The target was a PilT domain-containing protein from Alicyclobacillaceae.

Target sequence: MKPIEKIVIDANALLSIVIGGQAARRIVLHPKAPDLYAAVQAYSEVEKYLPILAERKKLNEKLLWSVWNMLPVEILAPPTNGPAWENAWNCLHQRDLDDVPTLALALEHHWPIWSQDKDFEEARDLCHVYSTAELLRILDG

Starting binder sequence: MLISLIRLFKDLYKEAKDPEERKEFKKAERELFSELWDNIGDFDDDNDPLYKKIAKKLFDFLKKYF

The predicted pose of the binder on its target:
Amino acid sequence: MKPIEKIVIDANALLSIVIGGQAARRIVLHPKAPDLYAAVQAYSEVEKYLPILAERKKLNEKLLWSVWNMLPVEILAPPTNGPAWENAWNCLHQRDLDDVPTLALALEHHWPIWSQDKDFEEARDLCHVYSTAELLRILDG
Amino acid sequence: MLISLIRLFKDLYKEAKDPEERKEFKKAERELFSELWDNIGDFDDDNDPLYKKIAKKLFDFLKKYF
């Protein structure tokens, strides 16, 4: 079995890392944790919600921004044309246009995706998609 | 200001090419993230001691680059 060295995360996984429970924390801080990457579009989408999130969850906003800026995730620009973009577009644009950049990034680099509560089922023919539980089992294994 | 130090840390990490250097950045990043994350639910407390602690750790890590 090949280890997971690098993985792309979607907007829901980004949110889980920031405000989620112990499962997302265990993955991020695991001794075998992969390098984590996110499309700039997914990062920006979550970033726009941080003030609202702080208000709704009654979080200290300065601390939330500090956590956000310290995230152990590297932000990358996905392709906007070419085969990876076209395959991602054709796969997802009708049901989940917001996930196209994340899939395009994963296809460009041949990296798997960590996604929770999102249906990347249509992408399974194109790349590996792991839930939080699946990823924890692999890292703990 | 703490956020400015975090951003400097991240900018230097992005520029680091040596594998050993990148490993040191990755370890510091995870430790500092974990420390900040542990406190994210305490909205009513003054977190100045935490911010000063994190800033000092960032400064101590970064001063080898100056």

All structures and outcomes described here were predicted computationally, and none was tested by experiment.

The first variant, Phe33→Tyr/Ile40→Met/Gly41→Met, was predicted to be tolerated, performing much like the starting design. In the binder's second helix, Tyr33 kept the hydrophobic contacts of phenylalanine and added a hydrogen bond to the backbone of target Ile17. Both methionines, in the following loop, reached target Ile19. These additions brought no net benefit, and the starting sequence remained the working design.

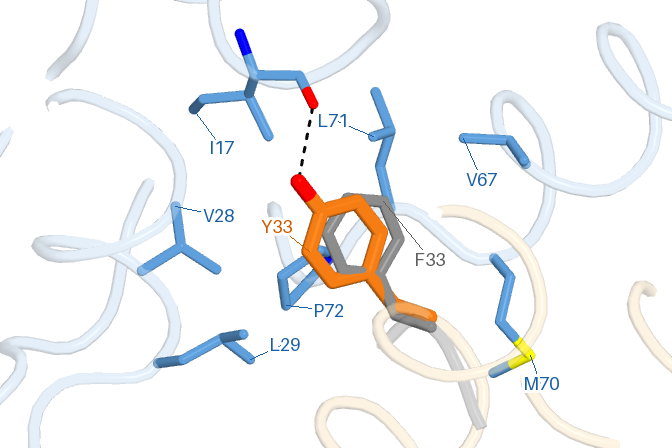
Phe33→Tyr beside target Ile17, Val28 and Met70, with the old side chain gray, the new one orange and target residues blue. Each close-up shows one of several predicted models, with close polar atoms joined by dashes; the text follows the consensus of the predictions, so the two can differ.

Ser34→Asp/Asp42→Leu/Asn47→Ala was predicted to be advantageous and became the working design. On the second helix, Asp34 replaced serine's hydrogen bond to target Arg25 with a salt bridge, while binder Leu42 and Ala47 only grazed target Asn60 and Leu63. The backbone of binder Asp44 also gained a hydrogen bond to Asn60. Charge pairing may have helped, but no swap was tried alone.

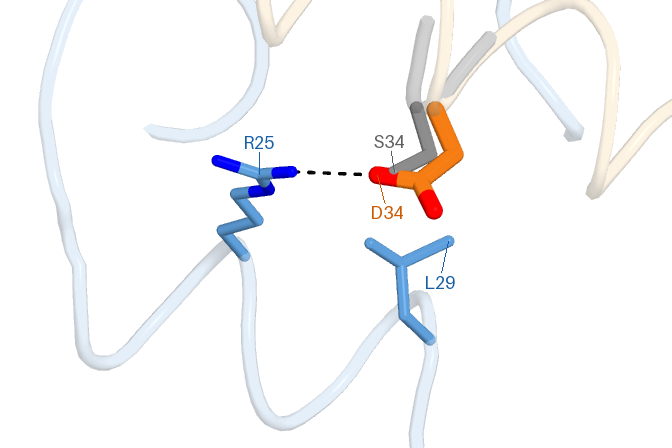
Ser34→Asp with target Arg25 and Leu29.

Ile3→Leu/Leu36→Ile was predicted to be strongly damaging. Leu3, in the first helix, still lay against target Trp65, and Ile36, in the second, still met target Ser66, Val67 and Met70. The losses lay elsewhere, including the hydrogen bond from binder Arg7 to target Asn69, which suggested that altered branching had disturbed the wider fit.

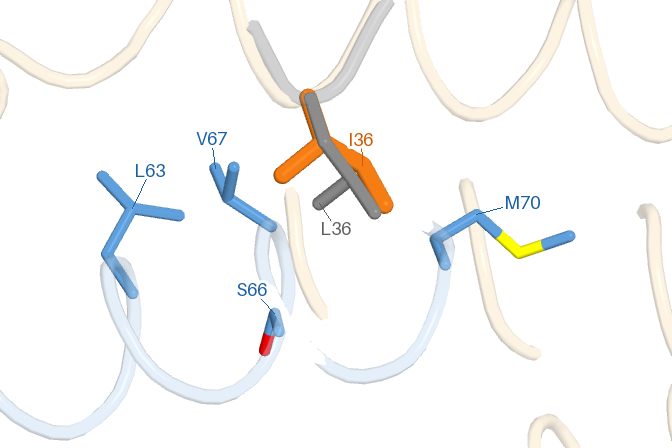
Leu36→Ile among target Leu63, Ser66, Val67 and Met70.

The prediction for Asn39→Phe/Phe43→Tyr was also severely damaging. Binder position 39 stayed at the fringe of target Leu63. Loop residue Tyr43 made a backbone hydrogen bond to target Asn60 as binder Asp44 lost its own, and binder Trp37 left target Val18. These small changes did not explain so large a decline.

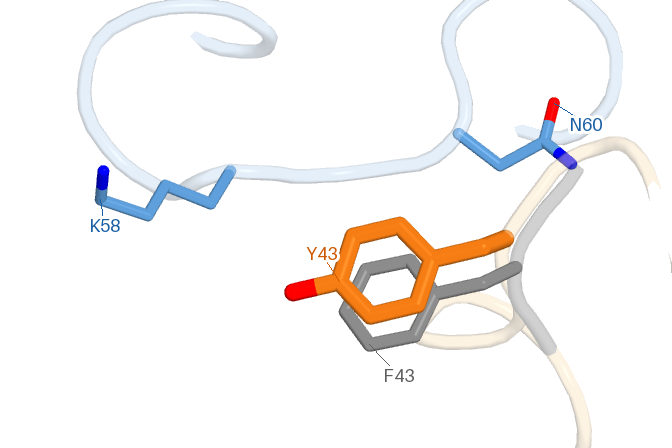
Phe43→Tyr near target Lys58 and Asn60.

Arg30→Trp/Leu36→Met/Trp37→Val, all in the second helix, was predicted to be highly damaging. Arg30 had bonded to the backbone of target His30, Leu36 had covered target Val67 and Met70, and Trp37 had rested on target Val18 to Gly20 and Arg25. The variant could not be placed reliably, so its contacts were unknown.

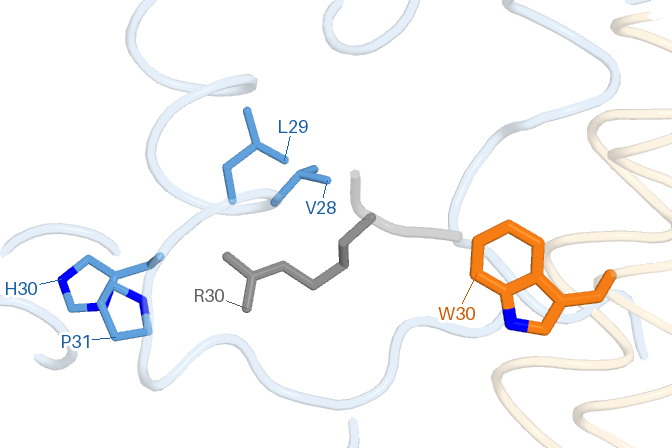
Arg30→Trp, laid onto the earlier design's pose, with target Val28, Leu29, His30 and Pro31.

Combining Phe9→Leu/Phe33→Met/Leu36→Ile was strongly damaging in the predictions. Leu9 in the first helix and Ile36 in the second both lost hold of target Met70, and Met33 lacked the ring's contacts with target Ile17, Val28 and Val67. Thinner hydrophobic packing was a plausible cause, although it could not be traced to one swap.

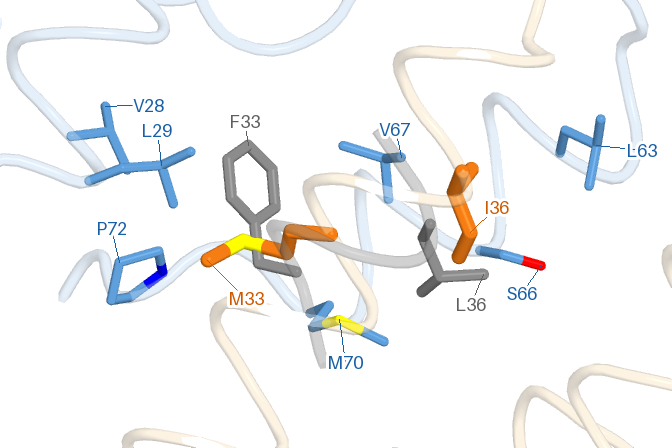
Phe33→Met/Leu36→Ile with target Val28, Val67, Met70 and Pro72.

Leu32→Met/Leu36→Ile/Ile40→Ala was likewise predicted to be very damaging. Met32, in the second helix, preserved contact with target Met70, but Ile36 and binder Ile6 both lost target Ser66. In the loop, the small Ala40 touched target Leu63 instead of Leu59. Isoleucine at binder position 36 had again accompanied a steep decline, hinting that a β-branched side chain suited this helical site poorly.

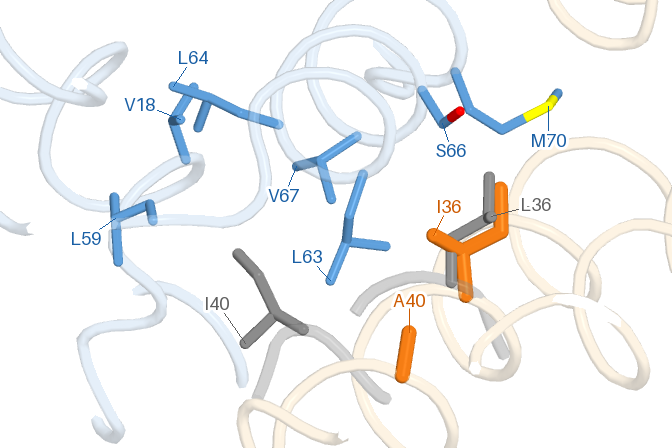
Leu36→Ile/Ile40→Ala beside target Leu59, Leu63, Ser66, Val67 and Met70.

A heavily damaging effect was predicted for Ile3→Glu/Lys10→Leu. The charged Glu3 gave up isoleucine's packing against target Trp65. Leu10 touched target Asn69 in place of Met70 and had no side-chain donor to replace lysine's hydrogen bond to the backbone of target Leu71. With the bond from binder Arg7 also gone, the first helix appeared less well anchored.

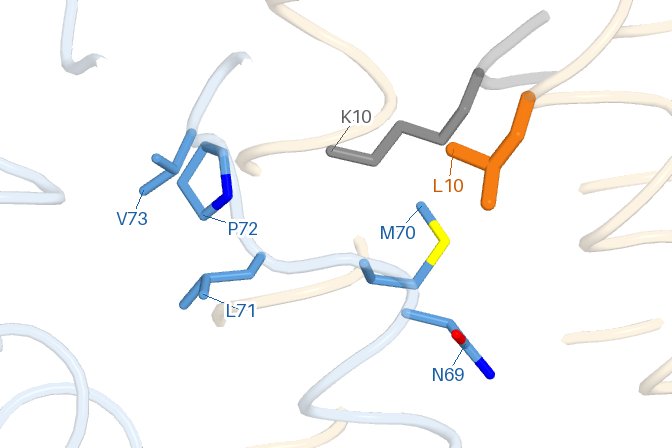
Lys10→Leu alongside target Asn69 through Val73.

Phe33→Met/Ile40→Trp/Tyr51→Phe was predicted to be severely damaging. Trp40 spread over target Ile19, Leu59, Leu63, Leu64 and Val67, whereas Met33 retained only target Met70 and Pro72. In the third helix, Phe51 lost tyrosine's hydrogen bonds to target Asn60 and the Leu63 backbone. The broader loop contact evidently did not offset the other changes.

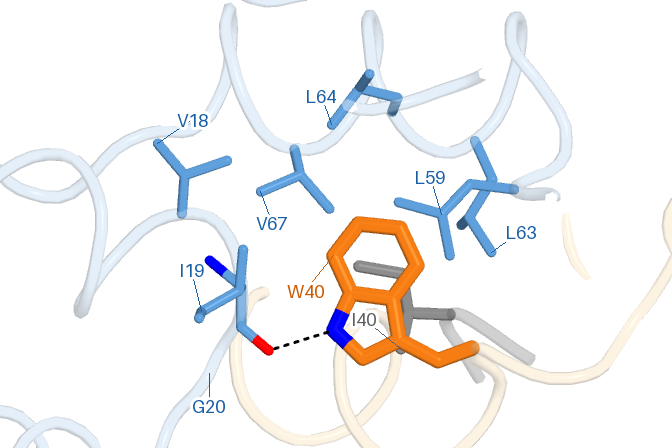
Ile40→Trp among target Ile19, Leu59, Leu63, Leu64 and Val67.

For Ile6→Leu/Leu32→Val/Tyr51→Trp, the predicted effect was again highly damaging. Leu6 in the first helix and Val32 in the second kept their predecessors' partners, including target Met70. Trp51 lay against target Lys62, Leu63 and Ser66 without tyrosine's hydrogen bonds, and binder Asp44 lost its bond to target Asn60. A larger ring seemed a poor substitute for these polar links.

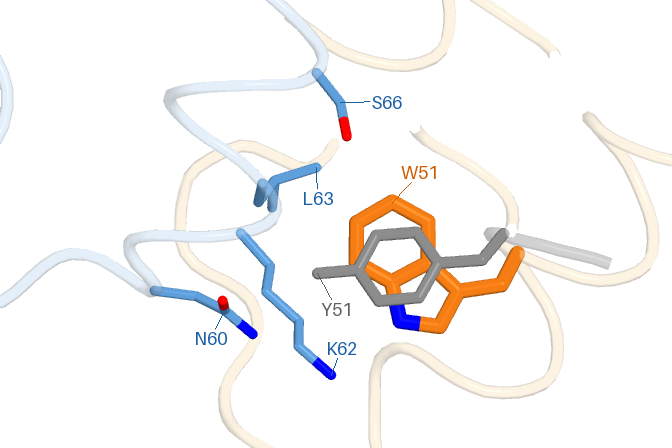
Tyr51→Trp with target Asn60, Lys62, Leu63 and Ser66.

Arg30→Ile/Phe43→Ile/Asp44→Ile was predicted to be strongly damaging. Arg30 and the third-helix residue Asp44 had formed hydrogen bonds with target His30 and Asn60, respectively, while Phe43 had been peripheral. No dependable arrangement of the complex emerged, leaving the cause unresolved.

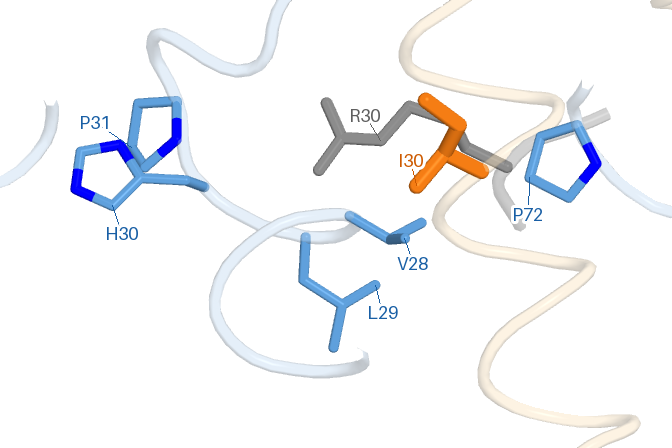
Arg30→Ile near target Leu29, His30 and Pro72.

The pair Glu29→Tyr/Tyr51→Phe came out as very damaging in the predictions. Tyr29, on the second helix, met target Met70 and Pro72 just as glutamate had. Phe51 kept its packing against target Lys62 and Leu63 but lacked the hydrogen bonds. This pointed again to the tyrosine hydroxyl, although first-helix contacts with target Trp65 and Ser66 were also lost.

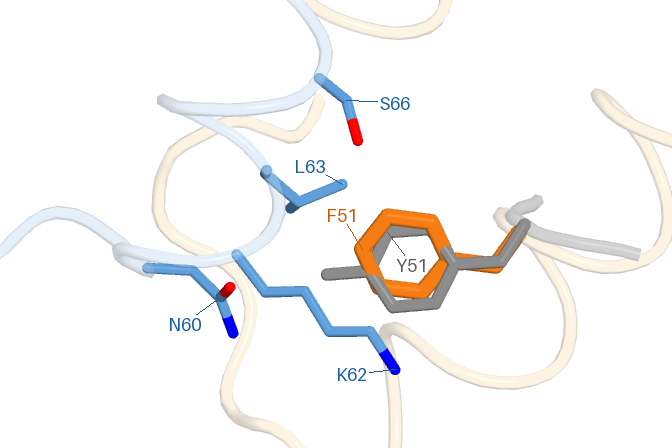
Tyr51→Phe beside target Asn60, Lys62, Leu63 and Ser66.

Ile6→Trp/Ile40→Tyr was predicted to be severely damaging. Tyr40 covered the hydrophobic patch around target Leu63 and bonded to the backbone of target Val18. Trp6, however, lost target Ser66 and Asn69, and binder Ile3, Arg7 and Phe9 each lost a contact. The bulky indole may have displaced the first helix.

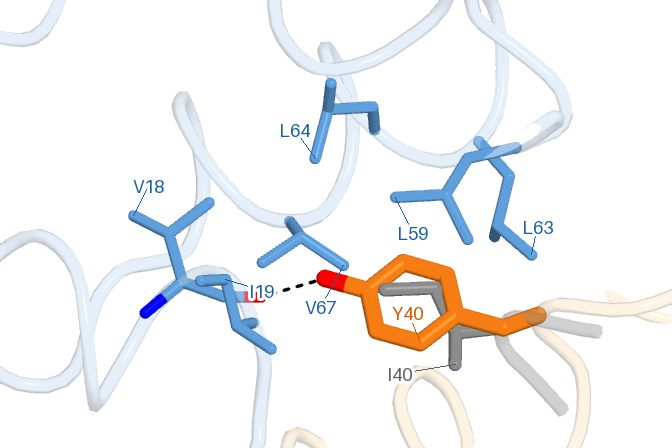
Ile40→Tyr among target Val18, Ile19, Leu59, Leu63 and Val67.

Predictions marked Phe9→Asn/Arg22→Gln/Asn39→Gly as highly damaging. The swaps removed a ring that had rested on target Met70 and a charge that had paired with target Glu74, and put flexible glycine into the second helix. Any of these could have mattered, but the modelled complex was too uncertain to interpret.

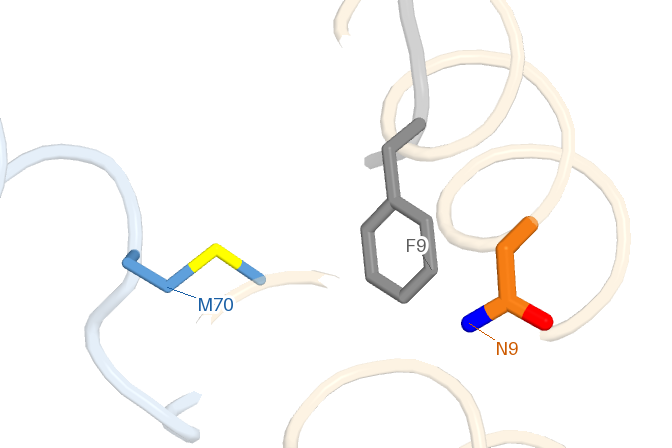
Phe9→Asn, laid onto the earlier design's pose, with target Met70.

Lys10→Ile/Arg30→His/Phe43→Tyr was predicted to be strongly damaging. Ile10 only brushed target Asn69 and Met70, with no bond to the Leu71 backbone. His30 of the binder stayed against target Leu29 but lost arginine's hydrogen bond, and Tyr43 remained marginal. The result was consistent with a role for lysine at binder position 10, without isolating it.

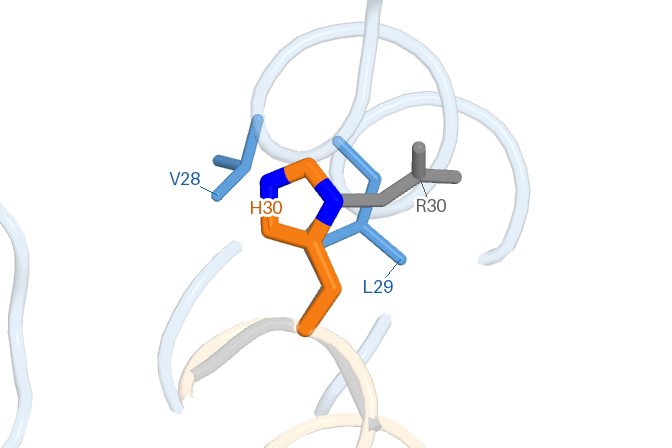
Arg30→His near target Val28 and Leu29, with the old binder laid onto the new pose.

A severely damaging outcome was also predicted for Ile3→Gln/Leu42→Gln/Tyr51→Trp. Gln3 traded packing against target Trp65 for a hydrogen bond to target Asn69, while binder Arg7 lost its bond to that residue. Gln42 stayed peripheral in the loop, and Trp51 again lacked tyrosine's hydrogen bonds. Both the first and third helices may therefore have contributed.

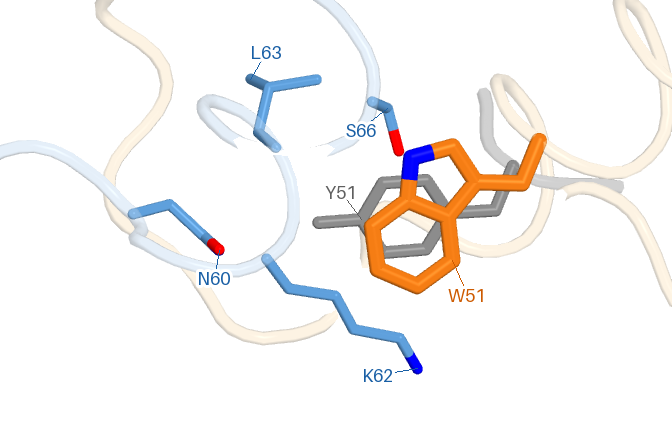
Tyr51→Trp alongside target Asn60, Lys62, Leu63 and Ser66.

Arg30→Met/Phe33→Leu was predicted to be tolerated, with essentially no change, and was not carried forward. Met30 lay against target Leu29 and Pro72 without arginine's hydrogen bond. Leu33 kept target Val67, Met70 and Leu71 but gave up Ile17, Val28 and Pro72, while binder Trp37 picked up Ile17. Neighbouring side chains may thus have compensated for the missing ring.

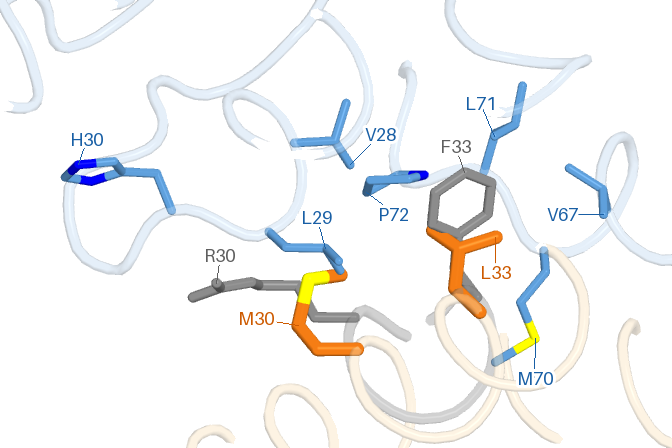
Arg30→Met/Phe33→Leu with target Leu29, Val67, Met70, Leu71 and Pro72.

Trp37→Ala/Phe43→Gly was predicted to be advantageous and was adopted as the working design. Ala37 surrendered contact with target Val18 to Gly20 but stayed against Arg25, adding a hydrogen bond through its backbone. Gly43 remained marginal, while binder Ile40 regained target Val67 and binder Asp44 formed a new hydrogen bond to target Asn60. Reduced bulk may have let the loop settle better, even though the salt bridge from binder Asp34 and the hydrogen bond from binder Arg30 were lost.

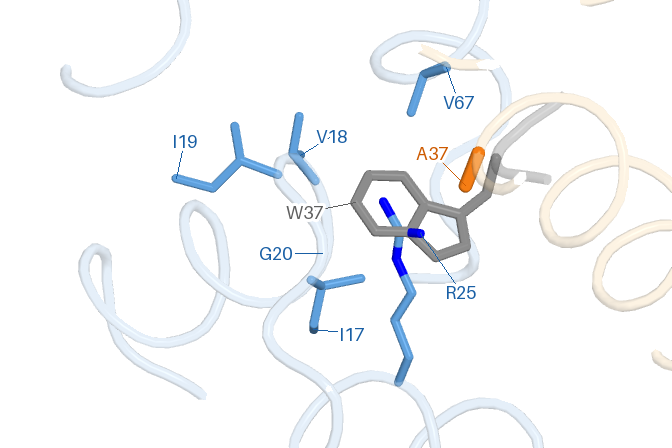
Trp37→Ala beside target Val18, Ile19, Gly20 and Arg25.

Against this new working design, Lys10→Glu/Asp44→Tyr was predicted to be highly damaging. Neither new residue held a stable contact, the hydrogen bonds to target Leu71 and Asn60 disappeared, and the binder shifted on the target. Glutamate cannot donate to a backbone carbonyl as lysine does, which probably accounted for part of the decline.

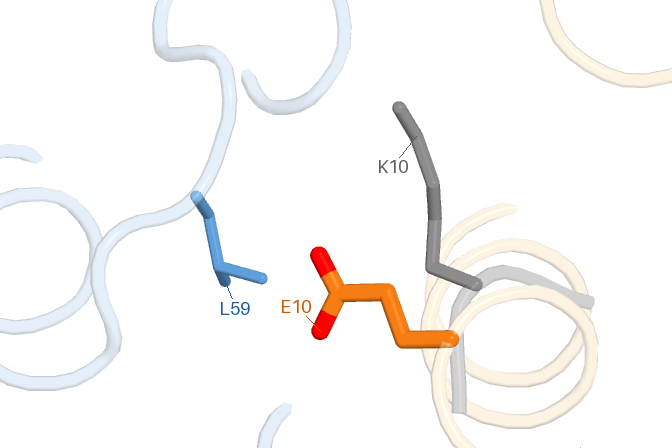
Lys10→Glu, with target Leu59 drawn and the old binder laid onto the new pose.

The best design overall carried Ser34→Asp/Trp37→Ala/Asp42→Leu/Phe43→Gly/Asn47→Ala. Together these swaps were predicted to be strongly advantageous relative to the start, and the interface was modelled with confidence.

Final binder sequence: MLISLIRLFKDLYKEAKDPEERKEFKKAERELFDELADNIGLGDDDADPLYKKIAKKLFDFLKKYF

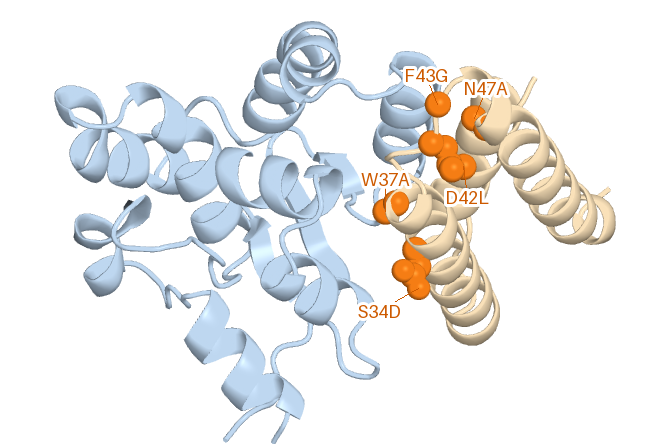
The final complex, with the target pale blue, the binder pale orange and side chains that differ from the start as orange spheres.

The predictions favored a binder that surrounded target Met70 with hydrophobic side chains, supplied by Ile6, Phe9, Leu32, Leu36 and Phe33, with binder Ile3 extending the surface to target Trp65. Position 33 accepted tyrosine or leucine in the combinations tried, whereas methionine appeared only in damaging variants. Around this core, the preferred designs kept specific hydrogen bonds: binder Arg7 to target Asn69, binder Lys10 to the target Leu71 backbone, binder Asp44 to target Asn60, and binder Tyr51 to the target Leu63 backbone. The best design also retained a salt bridge between binder Lys26 and target Asp35.

Small residues at binder positions 37 and 43 were favored as a pair, while enlarging position 40 added contacts without ever yielding a better variant. The predictions argued against isoleucine at 36, polar residues at 3, tryptophan at 6, and replacing Phe9, Lys10 or Tyr51. Because every variant combined swaps, these preferences remained inferences, but they pointed to preserving the fit around target Met70 and its flanking hydrogen bonds before adding bulk.